The starting design is a 77-residue helical minibinder against the lactose/cellobiose-specific IIB subunit of a PTS system from Olsenella profusa. All structures here are models, and the effects on binding are estimates that no experiment has tested.

Target: MRKVYLFCSAGMSTSMLAQRMQAVADEHEIPVRVDAFSVKQVDDICASDHPDVMLIGPQARFMYDSIHERHPDIPCAVIDQDDYGSLNGDRVLRQAIYLLKHEKQEGRA

Starting design: SLLEEFEARQEALLERARRLAAEGGGELTEEEYREIFAASRRALREVFAASGDPEVRRRARRERRRIMSPVDQLAPN

The predicted pose of the binder on its target:
């Protein structure tokens, strides 16, 4: 079970997006768990739970460089603003799967 | 030593972030957040330029992460 974690500023939209992504994954029998957290929890979550992919909400884009530099071993990307605003779980899940495939190819060890 | 000076600079950046946030009502602006981390990154690159030793580089990354982690609590919502 791979962990796809979303990190955003406070708000309900990220939890709704995570729920929609999970529904798409379940429908296609994709073995991922999608959870949403505050962007301020990134370091704590990484220390305790080790996500396989981190997706940063568009409102927290200004934090992307600092987050990725501190956790360079975890694939990280910013959620597209239009996909976030429309709660497009399908497109955002596709982004996460792409990142998981990149990690496997680069992380042969 | 190189690492001691580096860590002191990272700690000074954390203190600068705390001071800026206190002046700004408890939060950094997005620009202040970016500037703090840009300065943090420049200091790390200076360590990498000064030493090719993998152990020095690994320790610098680890200590930077530890020292700078609290800055996220000052980020704007």
């Amino acid at each position: 079970m791979r962990k796809v974690y979303l990190f955003c500023s406070a708000g309900m939209s990220t939890s709704m997006l995570a729920q929609r992504m999970q529904a798409v994954a379940d429908e296609h029998e994709i073995p991922v768990r999608v959870d949403a957290f505050s962007v301020k929890q990134v370091d704590d979550i990484c220390a305790s739970d080790h996500p396989d992919v981190m997706l940063i909400g568009p409102q927290a884009r200004f934090m992307y460089d600092s987050i990725h530099e501190r956790h360079p071993d975890i694939p990280c990307a910013v959620i597209d603003q239009d996909d976030y605003g429309s709660l497009n779980g399908d497109r955002v899940l596709r982004q996460a799967i792409y990142l998981l495939k990149h990690e496997k190819q680069e992380g042969r060890a | 030593s190189l690492l001691e000076e580096f860590e002191a600079r990272q700690e000074a950046l954390l203190e600068r972030a705390r001071r800026l946030a206190a002046e700004g009502g408890g939060e950094l602006t997005e620009e202040e957040y970016r500037e703090i981390f840009a300065a943090s990154r420049r200091a790390l690159r200076e360590v990498f330029a000064a030493s090719g030793d993998p152990e020095v580089r690994r320790r610098a990354r680890r200590e930077r992460r530890r020292i700078m982690s609290p800055v996220d609590q000052l980020a704007p919502n």

The binder docks through its second and third helices and its tail. Its Glu30, Tyr33, Ala75 and Pro76 gather around target Phe62, and Phe37 rests on target Ser66. Binder Arg41 and Arg64 form salt bridges with target Glu69, while the third helix also meets target Lys40, Asp43, Met63 and Arg70.

Each mutant is made from the parent sequence, the best design so far. Residues below are the binder's unless labelled as the target's.

## Mutant 1

Glutamine 73, which hydrogen-bonds to the backbone of target Lys40, changes to serine. The prediction flags a large affinity loss, and the model finds no reliable pose. Serine is probably too short to reach that backbone.

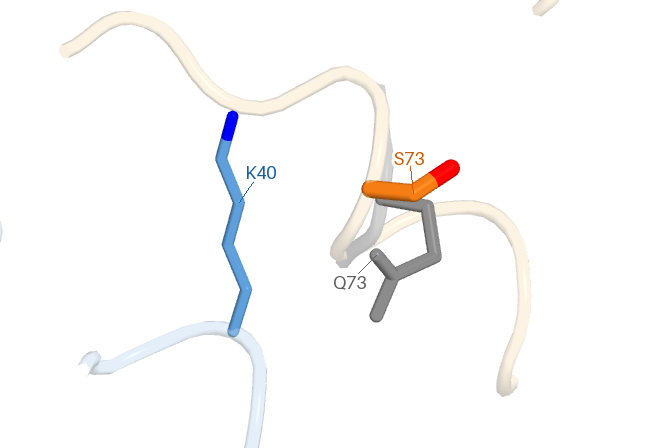
Glutamine 73 to serine near target Lys40, with the old side chain gray, the new one orange and the target blue. Throughout, dashed lines are the polar contacts of just the one model drawn; the text follows the consensus of the predictions, so the two can differ.

## Mutant 2

The mutations are glutamate 30 to alanine, arginine 64 to alanine, arginine 65 to leucine and proline 76 to lysine. Glu30 and Pro76 lie against target Phe62, Arg64 pairs with target Glu69, and Arg65 hydrogen-bonds to the backbone of target Arg70. Predicted affinity is diminished versus the parent sequence.

Ala30 keeps its contact, Leu65 rests on target Glu69 and Arg70, and Asn77 settles against target Ser9. However, the salt bridge and hydrogen bond disappear, and Lys76 only grazes target Phe62. Any of these losses could contribute.

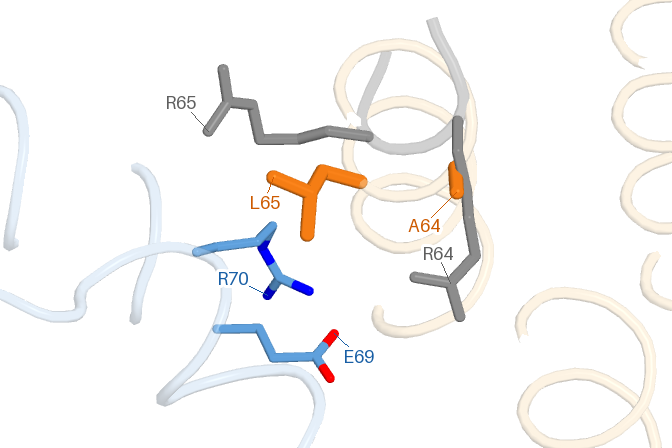
Arginine 65 to leucine and arginine 64 to alanine near target Glu69 and Arg70, with the parent overlaid on the new pose.

## Mutant 3

Glutamate 27, a loop residue with no lasting target contact, becomes glutamine. With this mutation, binding is expected to stay about the same. Gln27 only brushes target Lys40, apparently too lightly to matter, and the parent sequence stays.

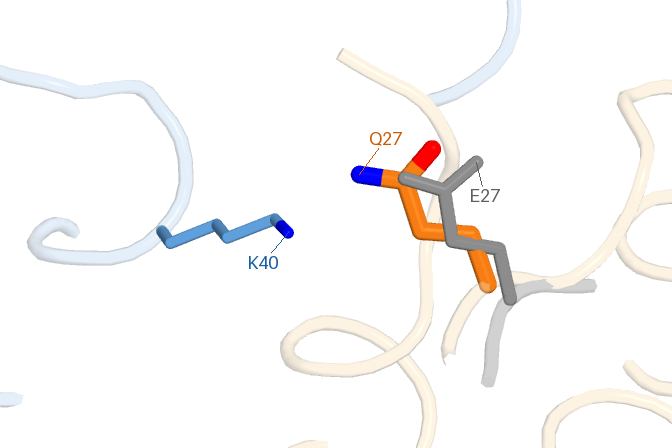
Glutamate 27 to glutamine near target Lys40.

## Mutant 4

This mutant combines glutamate 30 to histidine, arginine 41 to tyrosine, serine 69 to asparagine and glutamine 73 to methionine. The original residues contact target Phe62, Glu69, Asp43 and Lys40, respectively. Next to the parent sequence, it is predicted to bind far worse and has no dependable pose. Methionine cannot replace the hydrogen bond of Gln73, which is one possible cause.

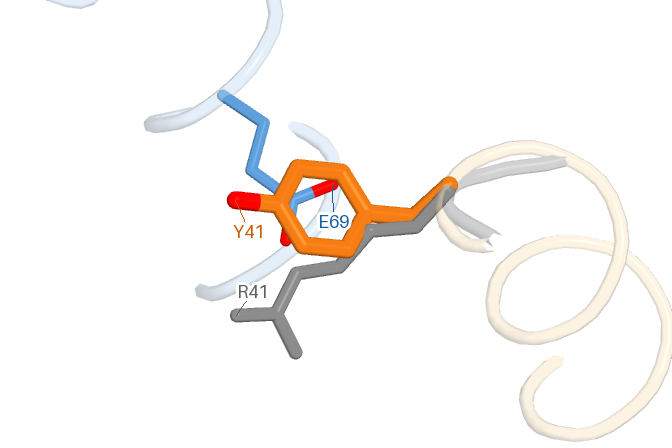
Arginine 41 to tyrosine near target Glu69, overlaid on the parent's pose.

## Mutant 5

Phenylalanine 37 goes to glutamate, arginine 65 to glutamate, serine 69 to phenylalanine and glutamine 73 to tyrosine. Phe37 covers target Ser66, and the others hydrogen-bond to target Arg70, Asp43 and Lys40. The upshot is far weaker predicted binding, with no settled placement. Aromatic rings may fit poorly where smaller polar side chains sit.

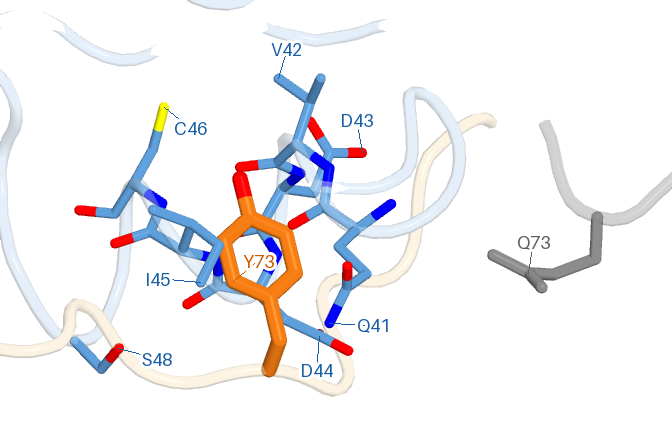
Glutamine 73 to tyrosine near target Gln41, Asp43 and Asp44, overlaid on the parent's pose.

## Mutant 6

Glutamate 7, in the first helix and clear of the target, becomes lysine. For predicted binding, this is inconsequential. Lys7 is also out of contact, which likely explains why the charge reversal is tolerated. The parent sequence is unchanged.

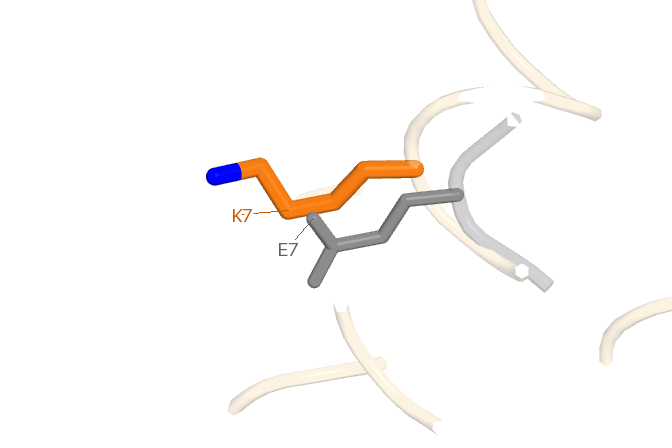
Glutamate 7 to lysine, with no target residue close enough to draw.

## Mutant 7

The mutations are glutamate 30 to arginine, arginine 64 to asparagine, arginine 65 to lysine and alanine 75 to lysine. Glu30 touches target Phe62, the arginines engage target Glu69 and Arg70, and Ala75 nestles against target Phe62 and Met63. The model flags a severe affinity loss and cannot dock the mutant with confidence. Long, charged side chains may crowd the hydrophobic patch.

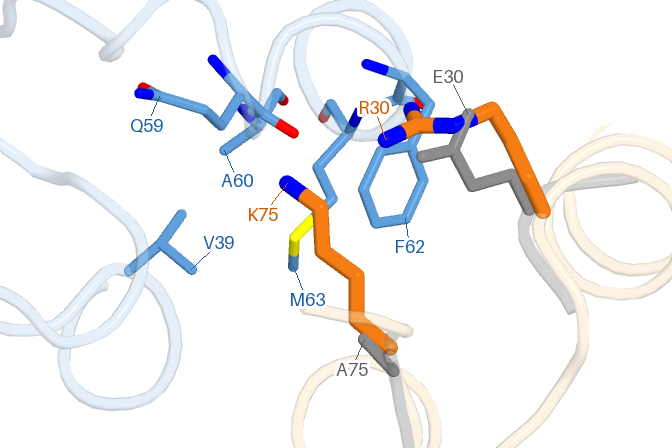
Alanine 75 to lysine and glutamate 30 to arginine near target Phe62 and Met63, overlaid on the parent's pose.

## Mutant 8

Asparagine 77, the terminal residue, grazes target Ser9 and Lys40 and changes to lysine. Computed affinity falls below that of the parent sequence. Lys77 makes the same faint contacts, so they do not explain the drop, though repulsion from target Lys40 is possible.

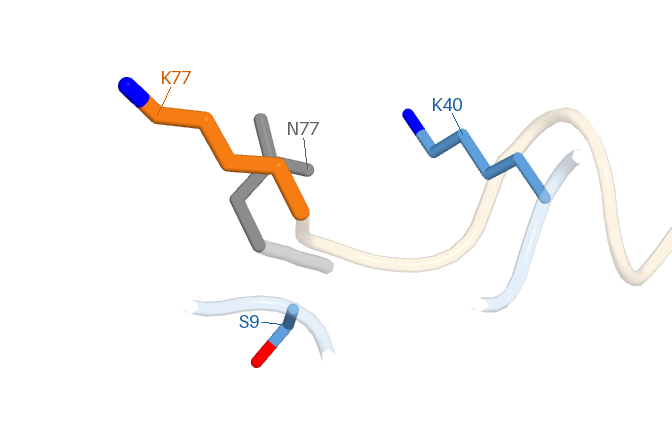
Asparagine 77 to lysine near target Ser9 and Lys40.

## Mutant 9

Phenylalanine 37 goes to alanine, arginine 65 to proline, serine 69 to histidine and glutamine 73 to arginine. These positions meet target Ser66, Arg70, Asp43 and Lys40. If all four are introduced, binding is expected to weaken sharply, and no clear pose emerges. Alanine removes packing surface and proline may distort the helix, but the effects cannot be separated.

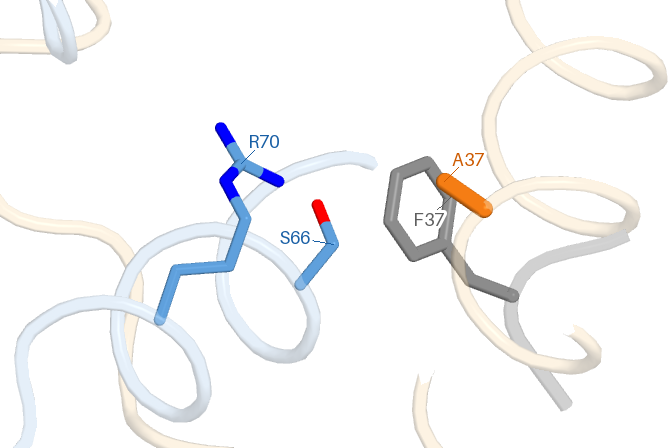
Phenylalanine 37 to alanine near target Ser66 and Arg70, overlaid on the parent's pose.

## Mutant 10

This mutant carries tyrosine 33 to isoleucine, arginine 64 to aspartate, arginine 65 to tryptophan and serine 69 to tyrosine. Tyr33 spans target Phe62, Met63 and Ser66, and the others bond to target Glu69, Arg70 and Asp43. Compared with the parent sequence, modelled binding is much worse and the pose is uncertain. Lost aromatic packing, added bulk and an acid facing target Glu69 are all plausible causes.

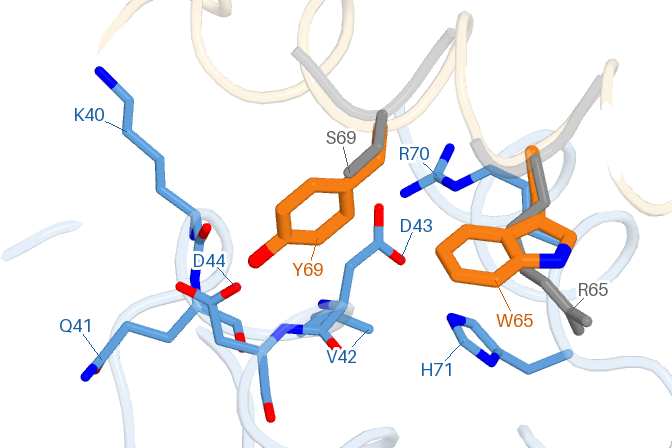
Arginine 65 to tryptophan and serine 69 to tyrosine near target Asp43 and Arg70, overlaid on the parent's pose.

## Mutant 11

Arginine 65, which leans on target Arg70 and hydrogen-bonds to its backbone, becomes glutamate. The result is weaker predicted binding. Glu65 keeps the packing but loses the hydrogen bond and forms no salt bridge. This suggests that a hydrogen-bond donor serves better here than an opposite charge.

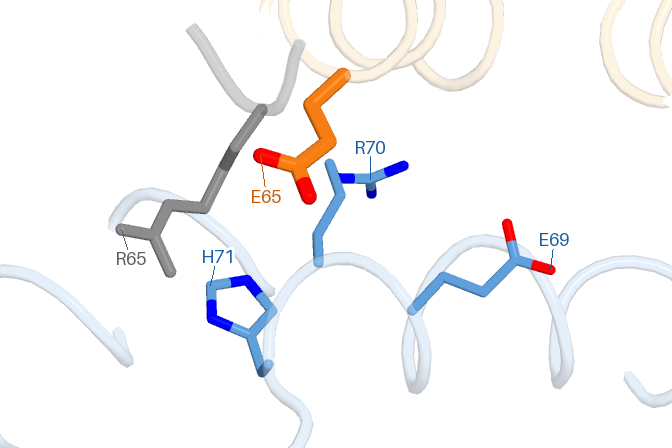
Arginine 65 to glutamate near target Glu69, Arg70 and His71.

## Mutant 12

The mutations are glutamate 7 to lysine, glutamate 27 to glutamine, phenylalanine 37 to tyrosine and valine 56 to leucine. Of the original residues, only Phe37 steadily touches the target, at Ser66. For predicted binding, the combination is beneficial, and it becomes the parent sequence.

Tyr37 keeps the ring's packing and adds a hydrogen bond to target Arg70. Lys7 and Gln27 are each neutral alone and Leu56 makes no lasting contact, so the tyrosine is the likeliest contributor, although it is not isolated.

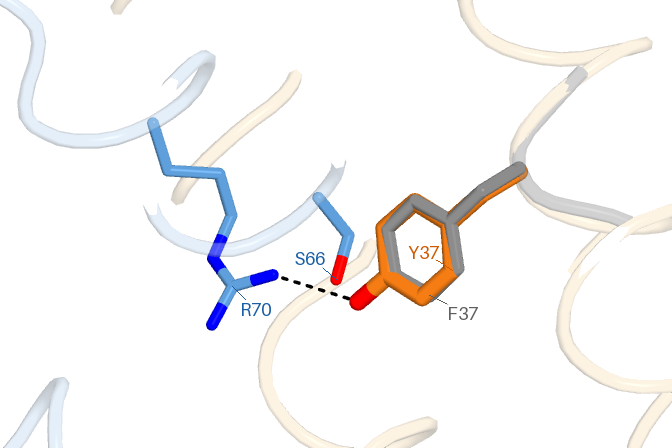
Phenylalanine 37 to tyrosine near target Ser66 and Arg70.

## Mutant 13

Glutamate 30 goes to aspartate, arginine 65 to tyrosine, serine 69 to asparagine and asparagine 77 to aspartate. The first three contact target Phe62, Arg70 and Asp43, while Asn77 skims target Ser9 and Lys40. The prediction flags a steep affinity loss, without a trustworthy pose. Disturbing the third helix's polar contacts may be part of the reason.

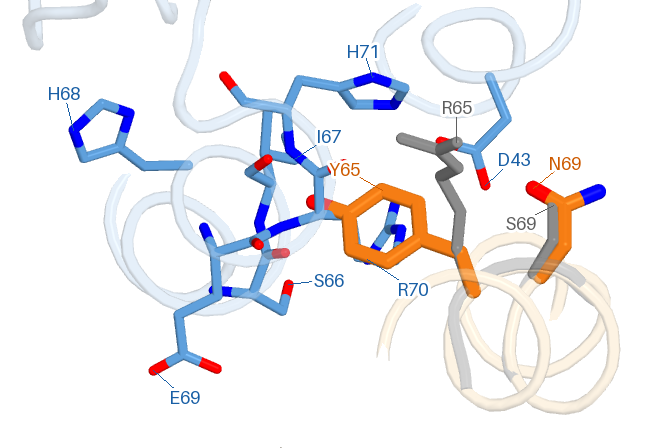
Arginine 65 to tyrosine and serine 69 to asparagine near target Asp43 and Arg70, overlaid on the parent's pose.

## Mutant 14

Arginine 41, salt-bridged to target Glu69, changes to glutamate. Predicted affinity improves over the parent sequence, and the mutation is carried forward.

Glu41 lies against target Glu69 despite their like charges. Tyr33 gains a hydrogen bond to target Arg70 as Tyr37 loses its own, Arg65 stops packing there, and Ser69 loses its hydrogen bond to target Asp43. These contacts do not explain the gain, but the salt bridge appears dispensable.

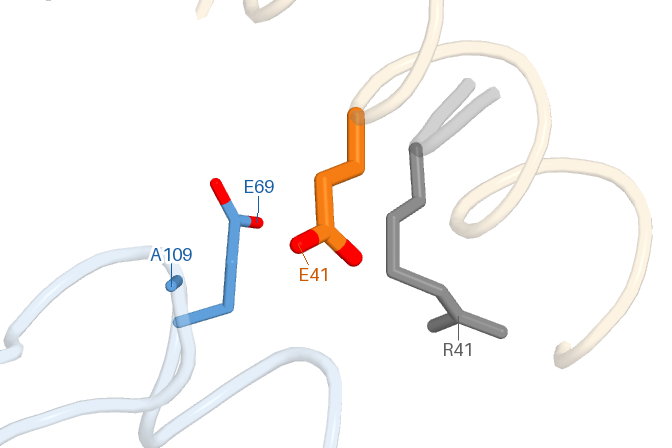
Arginine 41 to glutamate near target Glu69 and Ala109.

## Mutant 15

This mutant combines glutamate 30 to lysine, glutamate 41 to lysine, arginine 65 to aspartate and aspartate 72 to tryptophan. The first three touch target Phe62, Glu69 and Arg70, and Asp72 lies on target Met63 while salt-bridging to target Arg70. With these mutations, binding is expected to weaken greatly, and the model cannot place the binder reliably. Tryptophan gives up that charge pair and may be too bulky.

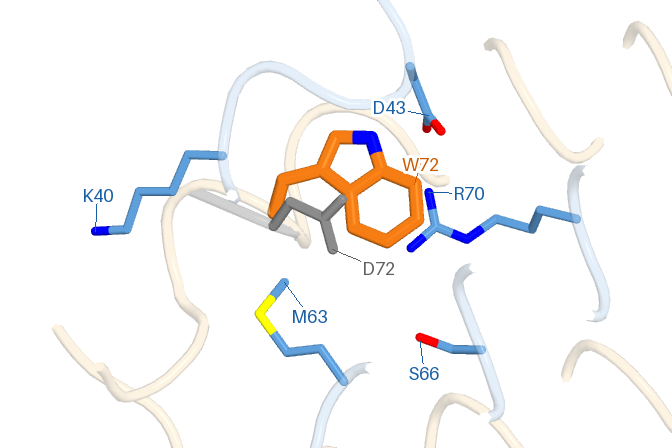
Aspartate 72 to tryptophan near target Asp43, Met63 and Arg70, overlaid on the parent's pose.

## Mutant 16

Tyrosine 37 goes to histidine, glutamate 41 to tyrosine, arginine 45 to tyrosine and glutamine 73 to tyrosine. Tyr37 covers target Ser66 and Arg70, Glu41 touches target Glu69, Arg45 has no steady partner, and Gln73 bonds to target Lys40. Next to the parent sequence, predicted binding is far worse, with no convincing pose. Losing Gln73 is again a suspect.

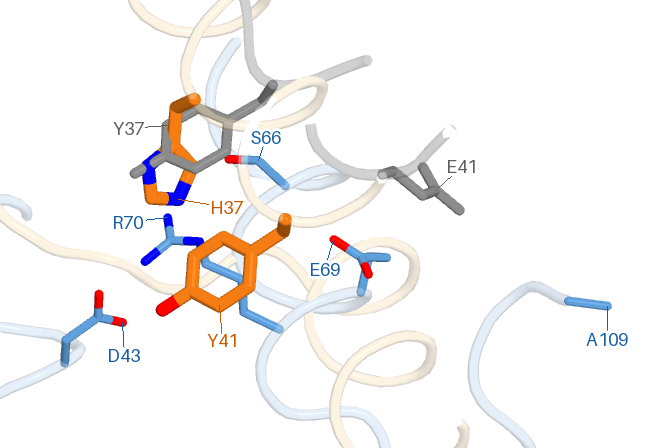
Tyrosine 37 to histidine and glutamate 41 to tyrosine near target Ser66, Glu69 and Arg70, overlaid on the parent's pose.

## Mutant 17

The mutations are arginine 61 to glycine, aspartate 72 to lysine, glutamine 73 to glutamate and proline 76 to leucine. Arg61 grazes target Glu69, and the others engage target Arg70, Lys40 and Phe62. This adds up to much weaker computed binding and an unresolved pose. Lys72 may repel target Arg70, and Glu73 lacks glutamine's hydrogen-bond donor.

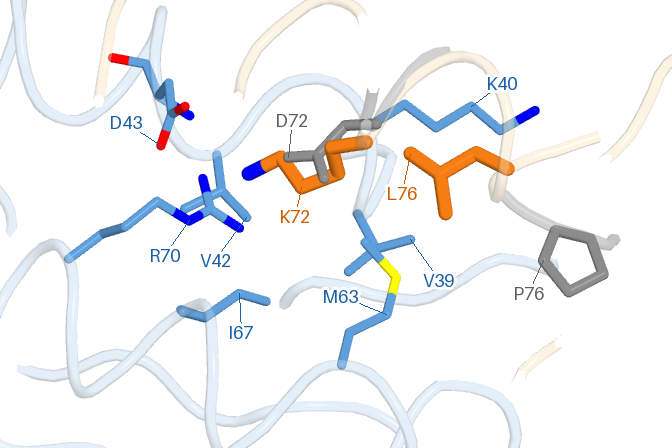
Aspartate 72 to lysine and proline 76 to leucine near target Lys40, Met63 and Arg70, overlaid on the parent's pose.

## Mutant 18

Tyrosine 37 goes to glutamate, serine 40 to methionine, glutamate 41 to arginine and arginine 65 to glutamate. Tyr37 rests on target Ser66 and Arg70, Ser40 has no stable contact, Glu41 meets target Glu69, and Arg65 bonds to target Arg70. For predicted binding, the set is very harmful.

Glu37 retains only target Ser66, Arg41 touches target Glu69 without a salt bridge, and Glu65 is nearly out of contact. Tyr33 loses its hydrogen bonds, while Met68 and the like-charged Arg64 approach target Arg70. Glu65 is unfavorable alone, and losing the ring at 37 may compound that.

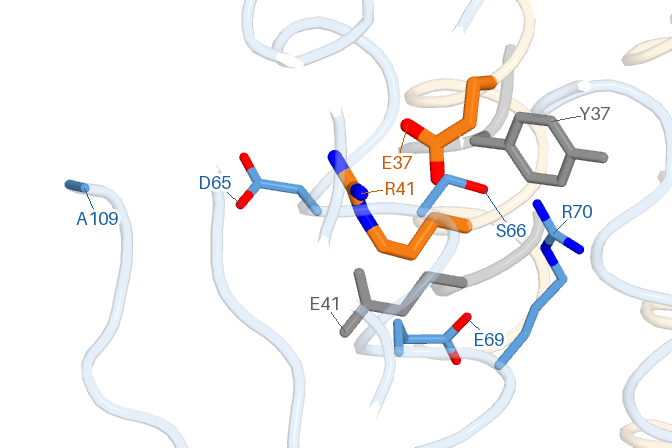
Tyrosine 37 to glutamate and glutamate 41 to arginine near target Ser66, Glu69 and Arg70.

## Mutant 19

This mutant carries glutamate 32 to glutamine, glutamate 41 to arginine, leucine 44 to glutamate and proline 70 to valine. Glu41 lies against target Glu69, Leu44 just reaches it, and the other two have no steady contact. The prediction flags an affinity gain, and all four mutations are kept.

Arg41 restores the salt bridge. Tyr37 shifts off target Arg70 onto target Asp65 and Glu69, hydrogen-bonding to the latter, while Tyr33 loses its hydrogen bonds. Gln32, Glu44 and Val70 stay clear of the target, though removing proline may steady the third helix. Since glutamate outperforms arginine at 41 in mutant 14, the salt bridge alone cannot take the credit.

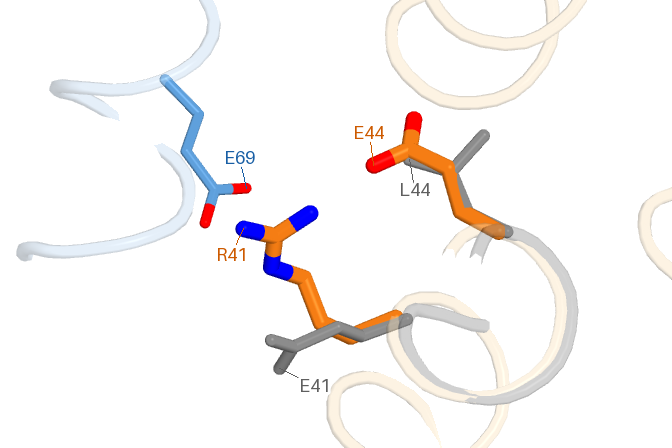
Glutamate 41 to arginine and leucine 44 to glutamate near target Glu69, with the parent overlaid on the new pose.

## Final design

Mutant 19 is the best overall, with a confidently modelled interface and far stronger predicted binding than the start. It carries Lys7, Gln27, Gln32, Tyr37, Glu44, Leu56 and Val70, with Arg41 restored.

Final sequence: SLLEEFKARQEALLERARRLAAEGGGQLTEEQYREIYAASRRAEREVFAASGDPELRRRARRERRRIMSVVDQLAPN

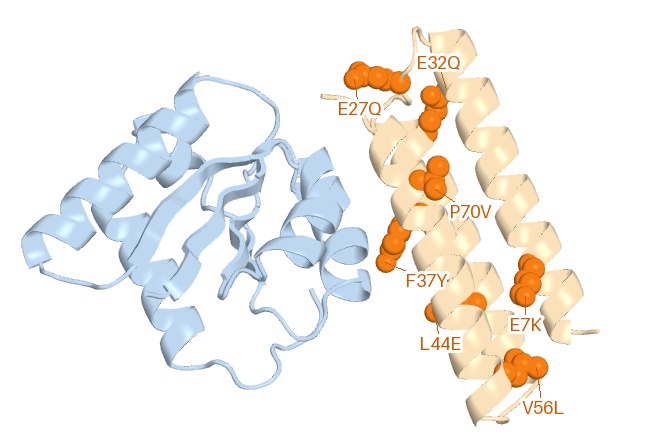
The final complex, with the target pale blue, the binder pale orange and side chains that differ from the start as orange spheres.

## What the target wants

The predictions favor covering target Phe62 and Met63 with aromatic Tyr33 and small Ala75, flanked by Glu30 and Pro76. At 37 they favor tyrosine, whose ring packs on target Ser66 while its hydroxyl can reach a charged neighbor. Arg41 and Arg64 pair with target Glu69 in the best design, although the preferred charge at 41 appears to depend on its surroundings.

Along the third helix, the models favor Gln73 for the backbone of target Lys40, small polar Ser69 for target Asp43, and Arg65 and acidic Asp72 for target Arg70. Single mutations argue against serine at 73, glutamate at 65 and lysine at 77. Bulky replacements at 69, 72 and 75 also look unfavorable, though only as part of combinations. Every mutant that replaces Gln73 loses its reliable pose, whereas the predicted gains change few of the residues that touch the target.